# Design review: a minibinder against a bacterial 8-oxo-dGTP diphosphatase

The target, a bacterial 8-oxo-dGTP diphosphatase: MKKIRVAAAIICKDGKVFAARRKGGTYDGFWEFPGGKIESGETAEQALIREVREELNAEISIQSFFKRVRWEYPEFILSMDCFLCSLKTPAYELCVHQDARWLDTTEINSVQWLPADISIIEELKTVL

The starting design, a minibinder of 65 residues: MTRSAVTLLFYEAAMRLRREGKATEENAERVFDEVARELGLTDPRELEDYRNQFAIIVFSPPPVR

This is the structural model for those sequences.
Amino acid sequence: MKKIRVAAAIICKDGKVFAARRKGGTYDGFWEFPGGKIESGETAEQALIREVREELNAEISIQSFFKRVRWEYPEFILSMDCFLCSLKTPAYELCVHQDARWLDTTEINSVQWLPADISIIEELKTVL
Amino acid sequence: MTRSAVTLLFYEAAMRLRREGKATEENAERVFDEVARELGLTDPRELEDYRNQFAIIVFSPPPVR
């Protein structure tokens, strides 16, 4: 079975996490942590820094590894490395997403997360 | 239960249908109703929202980043 490796940035600030709303496609309007595929020759951390630059025009500091999510689809196995991060830059741009929010623990359940992303929400609340 | 916890249970049920090759409209309706009943969900707007999300996960290719 094919395995696809992705990295996700859990960008934290003042007890909140950054969530981005997908634009277009079948999953239009679902929410996710920024990130994407780990390309050949990249570490997960390198991919994450690249993806945040591409998606948000922003720089991050990676603080720690949070969790590896394994989500089995019939078509492939998703392996998602999630990292706790902070913004180094004061601002961001939505280069590919239609919306973004900073969510605290009372708000984090208010959005419709992608399947792999939603699987970490309850554990994430314990470290915010 | 939080919305995220409920949503995760529906997503897991959807993935089971897909992995078992049982992703049909009939099975999706049956499985959705079973999960909703077990969780005691009765608000029509919540149910419609969960049902729409569930159907997307059952019948759509997985998201690719």
């Amino acid at each position: 079975m094919k395995k696809i490796r992705v990295a996700a940035a859990i960008i934290c600030k003042d007890g909140k996490v950054f969530a981005a709303r997908r634009k277009g496609g079948t999953y239009d309007g679902f929410w996710e942590f920024p990130g994407g595929k780990i390309e050949s020759g990249e570490t997960a951390e390198q991919a994450l820094i690249r993806e945040v630059r591409e998606e948000l025009n922003a720089e991050i500091s990676i603080q720690s590894f949070f969790k590896r999510v394994r989500w089995e689809y019939p078509e492939f196995i998703l392996s998602m490395d999630c990292f706790l991060c902070s913004l180094k830059t004061p601002a961001y741009e939505l280069c590919v997403h239609q919306d973004a929010r900073w969510l605290d623990t009372t708000e984090i359940n208010s959005v419709q997360w992608l399947p792999a992303d939603i699987s970490i929400i309850e554990e994430l609340k314990t470290v915010l | 239960m939080t919305r995220s916890a409920v949503t995760l249970l529906f997503y897991e049920a959807a993935m089971r249908l897909r992995r078992e090759g049982k992703a049909t409209e009939e099975n999706a309706e049956r499985v959705f109703d079973e999960v909703a009943r077990e969780l005691g969900l009765t608000d029509p707007r919540e149910l419609e929202d969960y049902r729409n999300q569930f159907a997307i996960i059952v019948f759509s290719p997985p998201p690719v980043r």

The binder met the target in three places. Its first helix lay along a surface running from the target's Asn109, Ile118 and Glu122 across to Trp71, Pro74 and Glu75. Its third helix rested on the target's Tyr27, Phe30, Gln112 and Pro115. Its proline-rich C-terminal tail passed the target's Tyr27, Tyr73 and Phe76 and ended at the acidic pair Glu32 and Asp117.

None of these binders was made or assayed, and all structures and outcomes are computed predictions. Each variant carried one mutation and was compared with the parent sequence, meaning the best design at that point.

## The C-terminal tail

P61A left predicted binding about the same. In the binder's tail, Pro61 had made a backbone hydrogen bond to the target's Tyr27, and alanine kept it, while the binder's Arg65 gained a hydrogen bond to the backbone of target Phe33. A contact made through the main chain need not depend on the side chain, which probably explains the tolerance. The mutation was not carried forward.

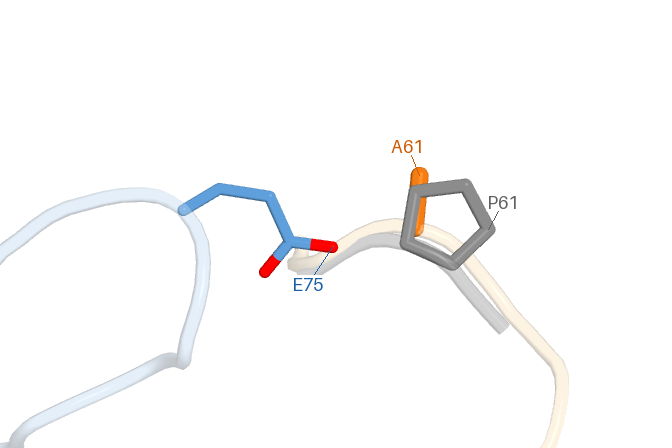
P61A near the target's Glu75, with the old side chain in gray, the new one in orange and the target in blue. These views use one predicted model apiece and draw its polar contacts as dashes; some don't hold up in repeat predictions, and the text doesn't count them.

P62F, one step along the tail, was predicted to bind far worse. The proline had nestled against the target's Tyr73, Glu75 and Phe76, but the variant could not be placed on the target reliably, so its contacts are unknown. Phenylalanine is much larger and lacks proline's restraint on the backbone, and either difference might have unsettled the tail.

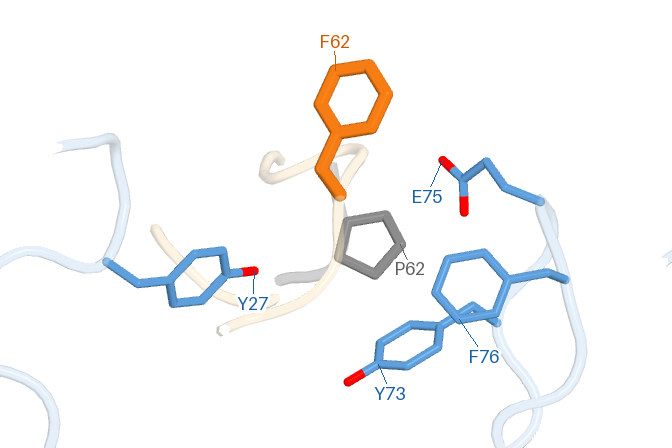
P62F, laid onto the parent's pose, with the target's Tyr27, Tyr73, Glu75 and Phe76.

With R65G, the modelled interface deteriorated. The binder's terminal arginine had formed salt bridges with the target's Glu32 and Asp117 and lain against Gly36, whereas glycine only grazed the target's Lys37. New packing between binder Glu12 and target Trp71 did not make up the difference. The likely cost was the loss of a long, positively charged side chain able to reach both carboxylates.

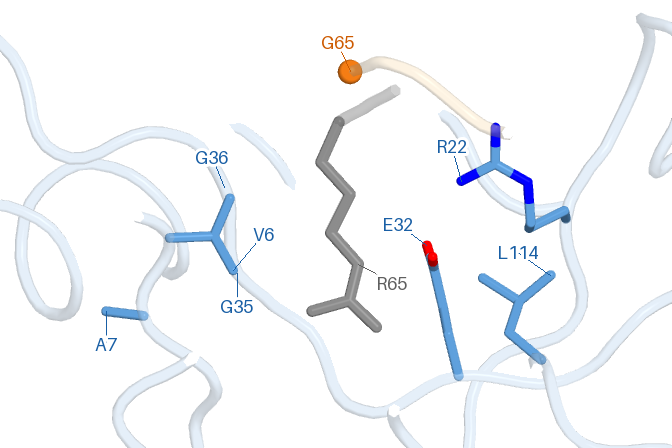
R65G among target residues including Arg22, Glu32, Gly36 and Leu114.

P62I came out behind in the prediction. Of the proline's partners on the target, isoleucine kept Tyr73 but gave up Glu75 and Phe76, and the neighbouring binder Pro61 lost its backbone hydrogen bond to target Tyr27. An effect on the adjacent residue suggests that the proline helped shape the tail, which a branched hydrophobic side chain could not do in the same way.

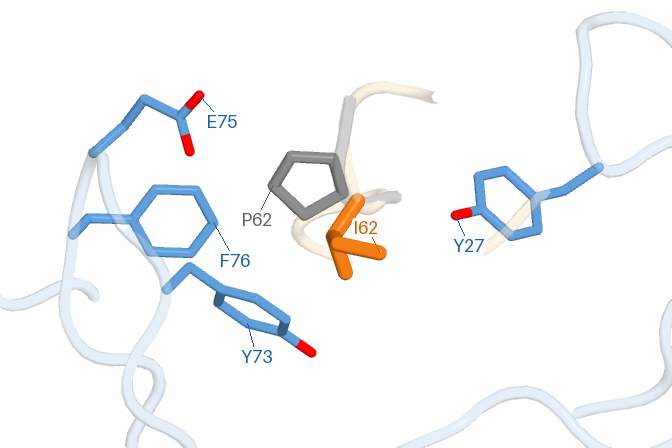
P62I beside the target's Tyr27, Tyr73, Glu75 and Phe76.

P61F was expected neither to help nor to hurt. The backbone hydrogen bond to target Tyr27 survived, and the new ring lay against the target's Glu75 and Phe76. Elsewhere the changes were mixed: binder Ser4 added contact with target Asn109 but left Ile121, and binder Thr2 lost its hydrogen bond to target Glu122. With proline, alanine and phenylalanine all level, this side chain seemed to matter little. The starting design remained the parent sequence.

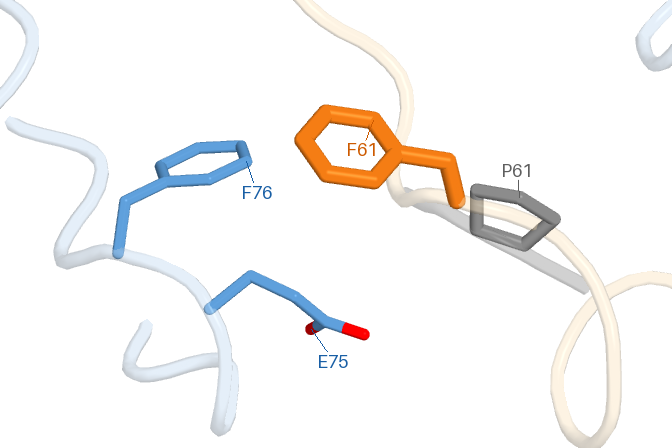
P61F with the target's Glu75 and Phe76.

## The first helix, from Trp71 to Glu122 of the target

E12Q was predicted to bind better. Glu12, in the binder's first helix, had only brushed the target's Trp71, whereas glutamine packed against it. Binder Arg65 also gained a hydrogen bond to the backbone of target Phe33, and binder Arg3 drew back from target Asn109. Glutamine has nearly the shape of glutamate without the charge, so it was probably easier to shield from water beside an indole ring. This variant became the parent sequence.

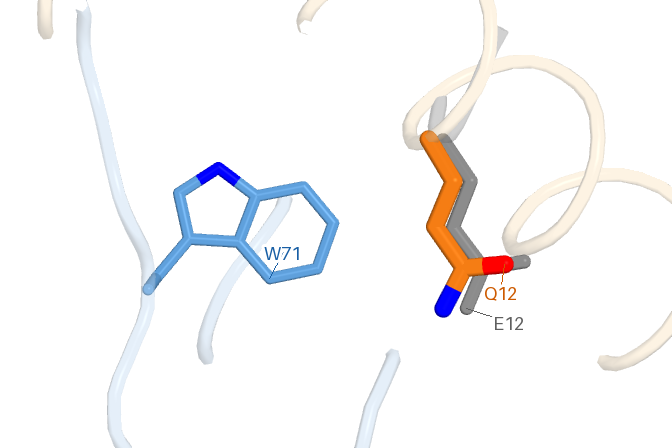
E12Q next to the target's Trp71.

S4H fell far behind in the prediction. Near the start of the first helix, Ser4 had hydrogen-bonded to the target's Asn109 while tucked against Ile118 and Ile121. Histidine touched the target's Asn109, Ile118 and Glu122 but made no such bond. Binder Thr2 also lost its hold on target Glu122, and binder Leu8 left target Trp71, which suggests that the ring displaced this end of the helix.

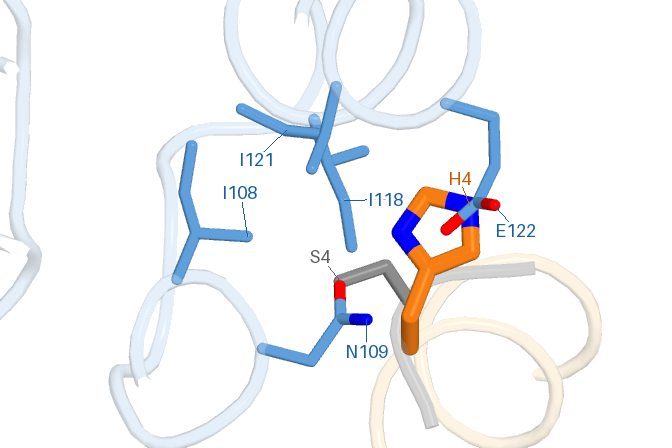
S4H with the target's Asn109, Ile118, Ile121 and Glu122.

M15L was expected to hurt binding. Leucine sat against the target's Trp71 and Tyr73 just as methionine had, so the local contacts do not explain the result. Toward the N terminus, binder Thr2 parted from target Glu122 and binder Ser4 from target Ile121. Possibly the flexible, unbranched methionine fitted the aromatic rings in a way that let the whole helix sit better.

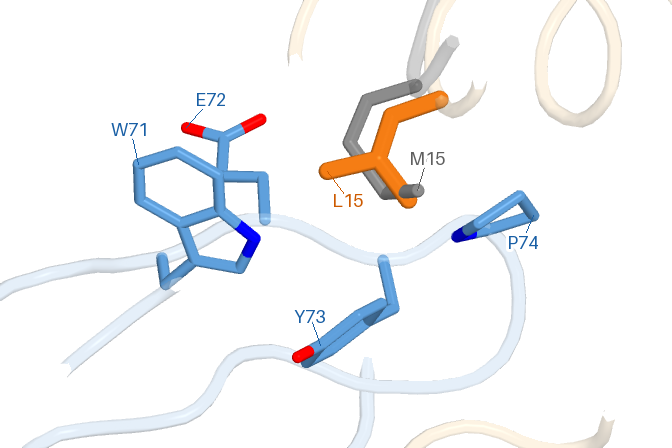
M15L alongside the target's Trp71, Glu72, Tyr73 and Pro74.

Under S4Y, the modelled interface deteriorated sharply. Tyrosine spread over the target's Asn109, Ile118, Ile121 and Glu122, but the serine's hydrogen bond was gone. As with histidine, binder Thr2 came away from target Glu122 and binder Leu8 from target Trp71. The matching losses suggest a tight spot that suited a small polar group, where a ring made its own contacts at the expense of its neighbours'.

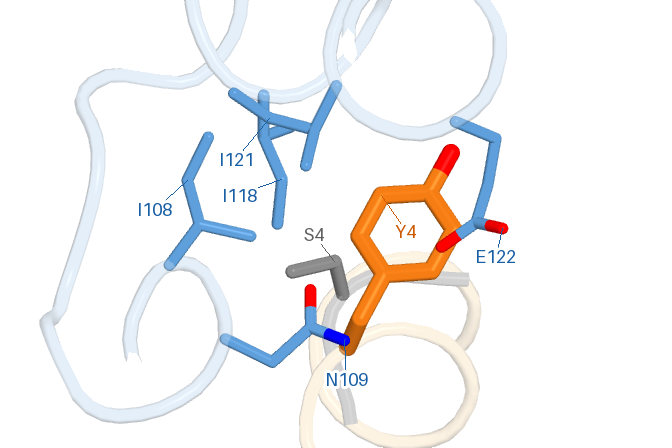
S4Y with the target's Asn109, Ile118, Ile121 and Glu122.

Y11I was predicted to bind much worse. From the middle of the first helix, Tyr11 had spanned the target's Trp71, Pro115 and Ile118. The shorter isoleucine no longer reached Ile118, and binder Gln12 slipped off target Trp71. New hydrogen bonds from binder Ser4 to the target's Asn109 and Glu122 did not compensate. A long, flat aromatic side chain seemed better able to bridge this broad nonpolar patch.

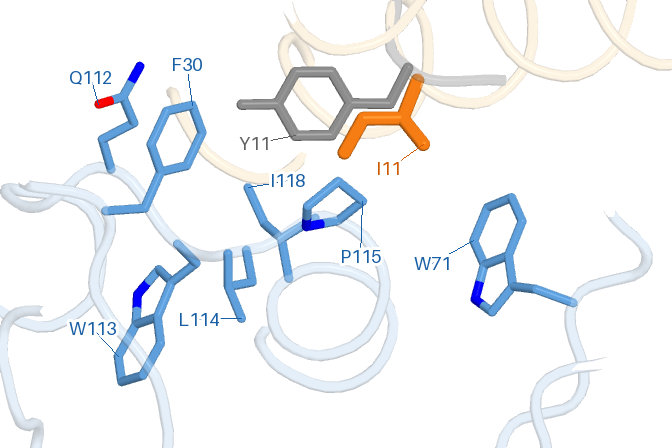
Y11I among target residues including Trp71, Trp113, Pro115 and Ile118.

## The tail against the target's aromatic rings

P62M came out far behind in the prediction. Methionine kept the proline's contacts with the target's Tyr73 and Phe76, dropped Glu75 and extended to Tyr27 and Pro115. Meanwhile, the binder's Tyr11 and Gln12 both lost their packing against target Trp71. Aromatic, branched and flexible replacements had now all fared worse, so proline's compact ring and restrained backbone probably counted for more than added hydrophobic reach.

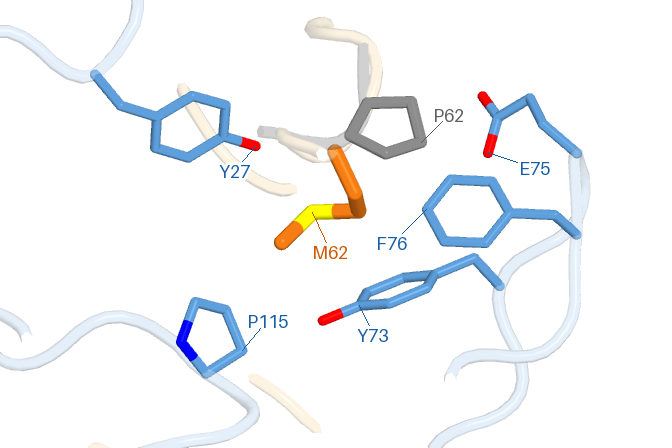
P62M with the target's Tyr27, Tyr73, Glu75, Phe76 and Pro115.

## The opening turns of the first helix

A5G was predicted to bind worse. Ala5 had made only glancing contact with the target's Glu122, and glycine made no lasting contact at all. Further along, binder Leu8 lost target Ile118 and binder Gln12 lost target Trp71, although binder Ser4 gained a hydrogen bond to target Glu122. Alanine favors a helix and glycine loosens one, so the alanine may have served mainly to keep other side chains in place.

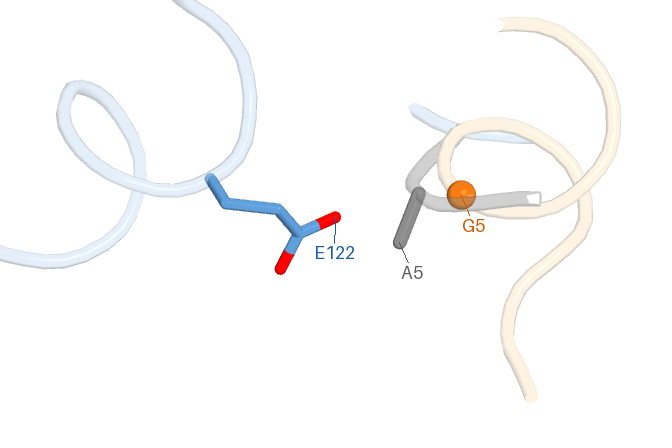
A5G near the target's Glu122.

L8V was expected to hurt considerably. Leu8 had reached across the target's Trp71, Ile118 and Ser119, and valine retained only Ile118. Binder Gln12 again lost its packing against target Trp71. Valine is shorter by a carbon and branches next to the backbone, which suits a helix less well, so it probably left this hydrophobic space underfilled.

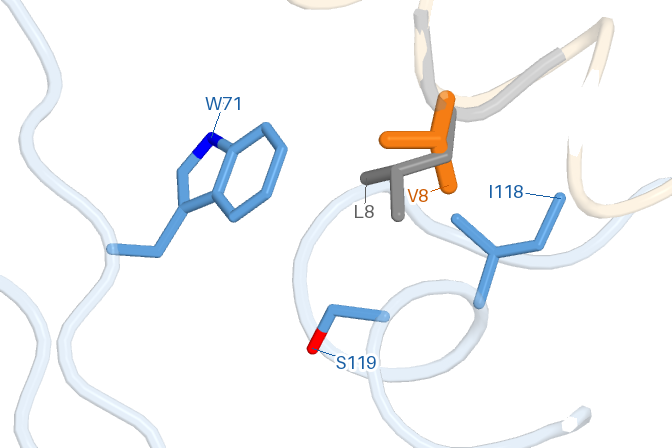
L8V with the target's Trp71, Ile118 and Ser119.

With R3N, predicted binding was far worse. Arg3 had scarcely met the target's Asn109 in the parent sequence, while asparagine hydrogen-bonded to that residue's backbone. Binder Ser4 gained a hydrogen bond to target Glu122 as well, but binder Gln12 left target Trp71. These contacts do not readily account for so large a drop, though they show that extra hydrogen bonds did not guarantee a better prediction.

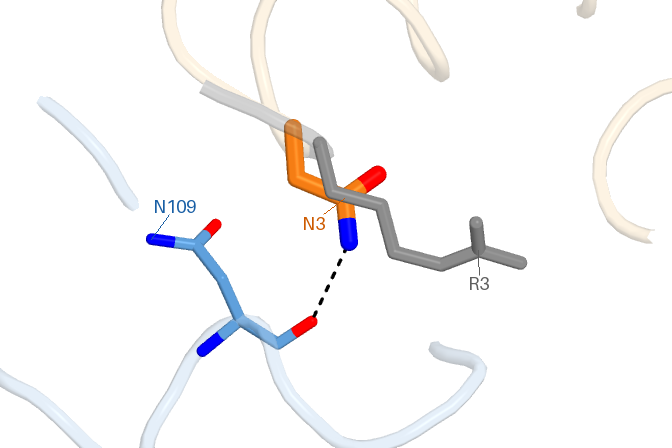
R3N beside the target's Asn109.

## The third helix near the target's Pro115

I57V improved the modelled interface. In the parent sequence, Ile57 of the third helix had rested on the target's Tyr27, Phe30 and Pro115. Valine kept Tyr27 and Pro115 and let go of Phe30, with no contacts changing elsewhere. The contacts give no clear reason for the gain, although a smaller side chain may have eased crowding. Val57 joined Gln12 in the parent sequence.

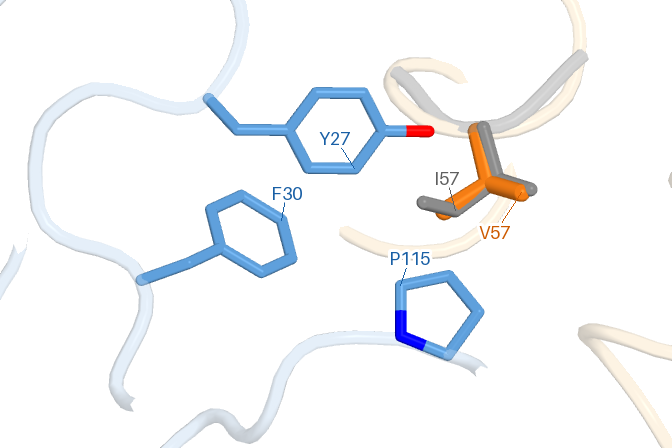
I57V with the target's Tyr27, Phe30 and Pro115.

## The first helix along the target's Trp71 and Glu75

L8E was predicted to bind far worse. Glutamate stayed against the target's Ile118 and Ser119 but lost the leucine's contact with Trp71. Binder Tyr11 gained a hydrogen bond to the backbone of target Trp113, while binder Val57 came off target Tyr27. Placing a carboxylate on a largely nonpolar surface was probably costly. Both this mutation and L8V broke the link to the tryptophan, suggesting that the position needed leucine's reach together with its hydrophobicity.

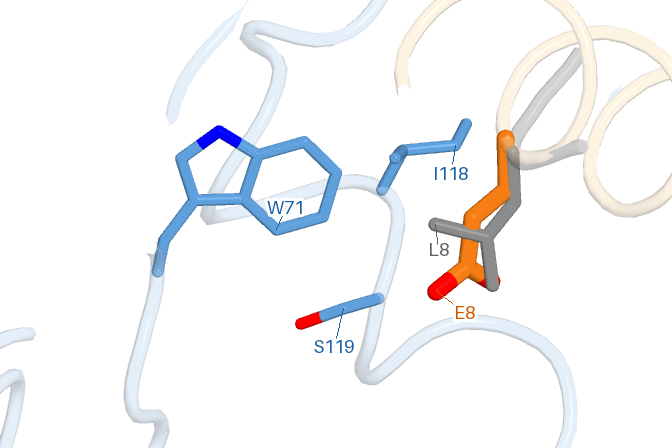
L8E with the target's Trp71, Ile118 and Ser119.

R18T finished far behind the parent sequence in the prediction. Late in the first helix, Arg18 had lain across the target's Pro74 and formed a salt bridge with Glu75, and threonine kept only the Pro74 contact. The tail's contacts shifted too: binder Pro62 lost target Glu75, binder Pro63 traded target Tyr73 for Arg22, and binder Val64 met target Lys37. A short, neutral side chain cannot replace the charge pair, which may also have steadied the target loop on which the tail rested.

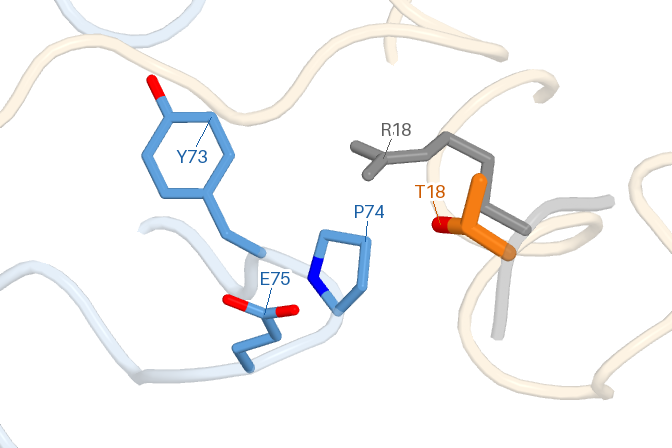
R18T next to the target's Tyr73, Pro74 and Glu75.

## The third helix at the target's Tyr27 loop

I56Y came out ahead in the prediction. Ile56 had by now been packing only against the target's Phe30. Tyrosine lay against both Phe30 and Tyr27 and hydrogen-bonded to the Tyr27 backbone. Binder Pro62 gained a backbone hydrogen bond to target Thr26, though binder Val57 lost target Pro115. A ring tipped with a hydroxyl plausibly suited a site offering both aromatic side chains and accessible backbone. The mutation was added to the parent sequence.

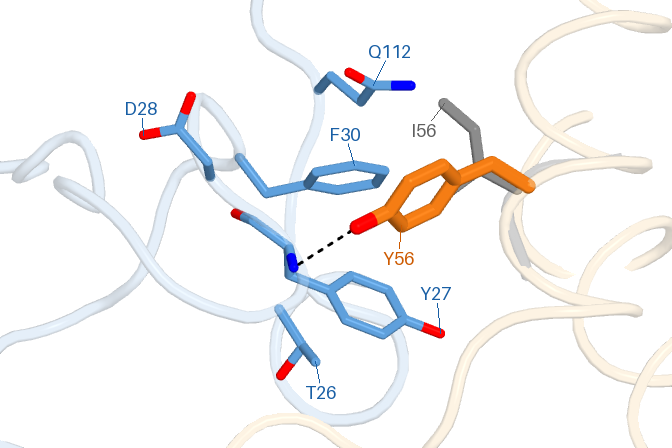
I56Y with the target's Thr26, Tyr27, Asp28, Phe30 and Gln112.

Y56L was expected to hurt greatly. Leucine touched only the target's Phe30, giving up both the packing and the hydrogen bond at Tyr27, and the bond from binder Pro62 to target Thr26 disappeared. Binder Ser60 picked up contact with target Tyr27, while binder Arg65 came close to the like-charged target Arg22. Both aliphatic residues had thus trailed tyrosine here, although no variant separated the contribution of the ring from that of the hydroxyl. Tyr56 stayed.

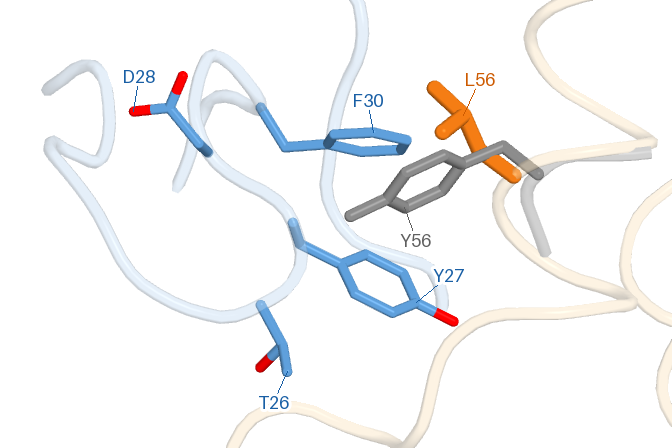
Y56L with the target's Thr26, Tyr27, Asp28 and Phe30.

## The whole interface

The best design overall carried E12Q, I56Y and I57V: MTRSAVTLLFYQAAMRLRREGKATEENAERVFDEVARELGLTDPRELEDYRNQFAYVVFSPPPVR

It was predicted to bind far better than the starting design, and its interface was modelled with confidence. Besides the contacts of the mutated residues, it showed hydrogen bonds from binder Arg19 to the backbone of target Glu72, from binder Gln53 to target Gln112, and from the backbone of binder Val64 to target Arg22. No variant probed those three binder positions.

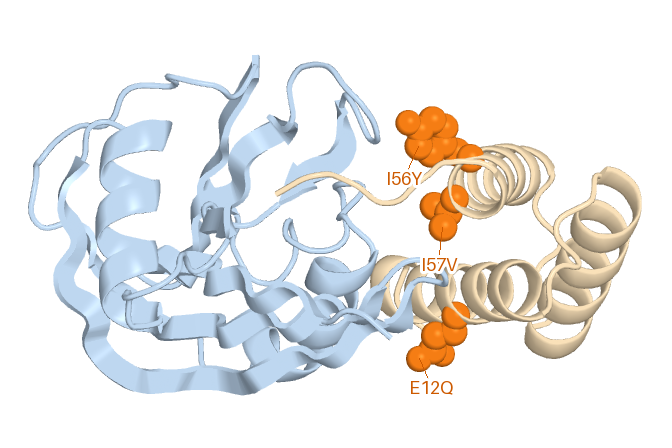
The final complex, with the target in pale blue, the binder in pale orange and the side chains from E12Q, I56Y and I57V as orange spheres.

On the binder's first helix, the predictions favored a hydrophobic face of Leu8, Tyr11 and Met15 covering the target's Trp71, Tyr73, Pro115 and Ile118, with neutral glutamine preferred to glutamate at position 12. Contact with target Trp71 was lost somewhere along this face in many of the poorer variants. One end of the helix did best with small, polar Ser4 against target Asn109, alongside the binder's Arg3 and helix-forming Ala5, and the other with Arg18 paired to target Glu75.

On the third helix, they favored tyrosine at position 56 against the target's Tyr27 and Phe30, with a compact valine at 57. In the tail, they favored proline at 62 and a terminal arginine reaching the target's Glu32 and Asp117, while position 61 accepted both a small and a large side chain. The predictions argued against rings at binder position 4, glycine at 5, shorter or charged residues at 8, aliphatic substitutes for either interface tyrosine, replacing Pro62, and removing either salt-bridging arginine.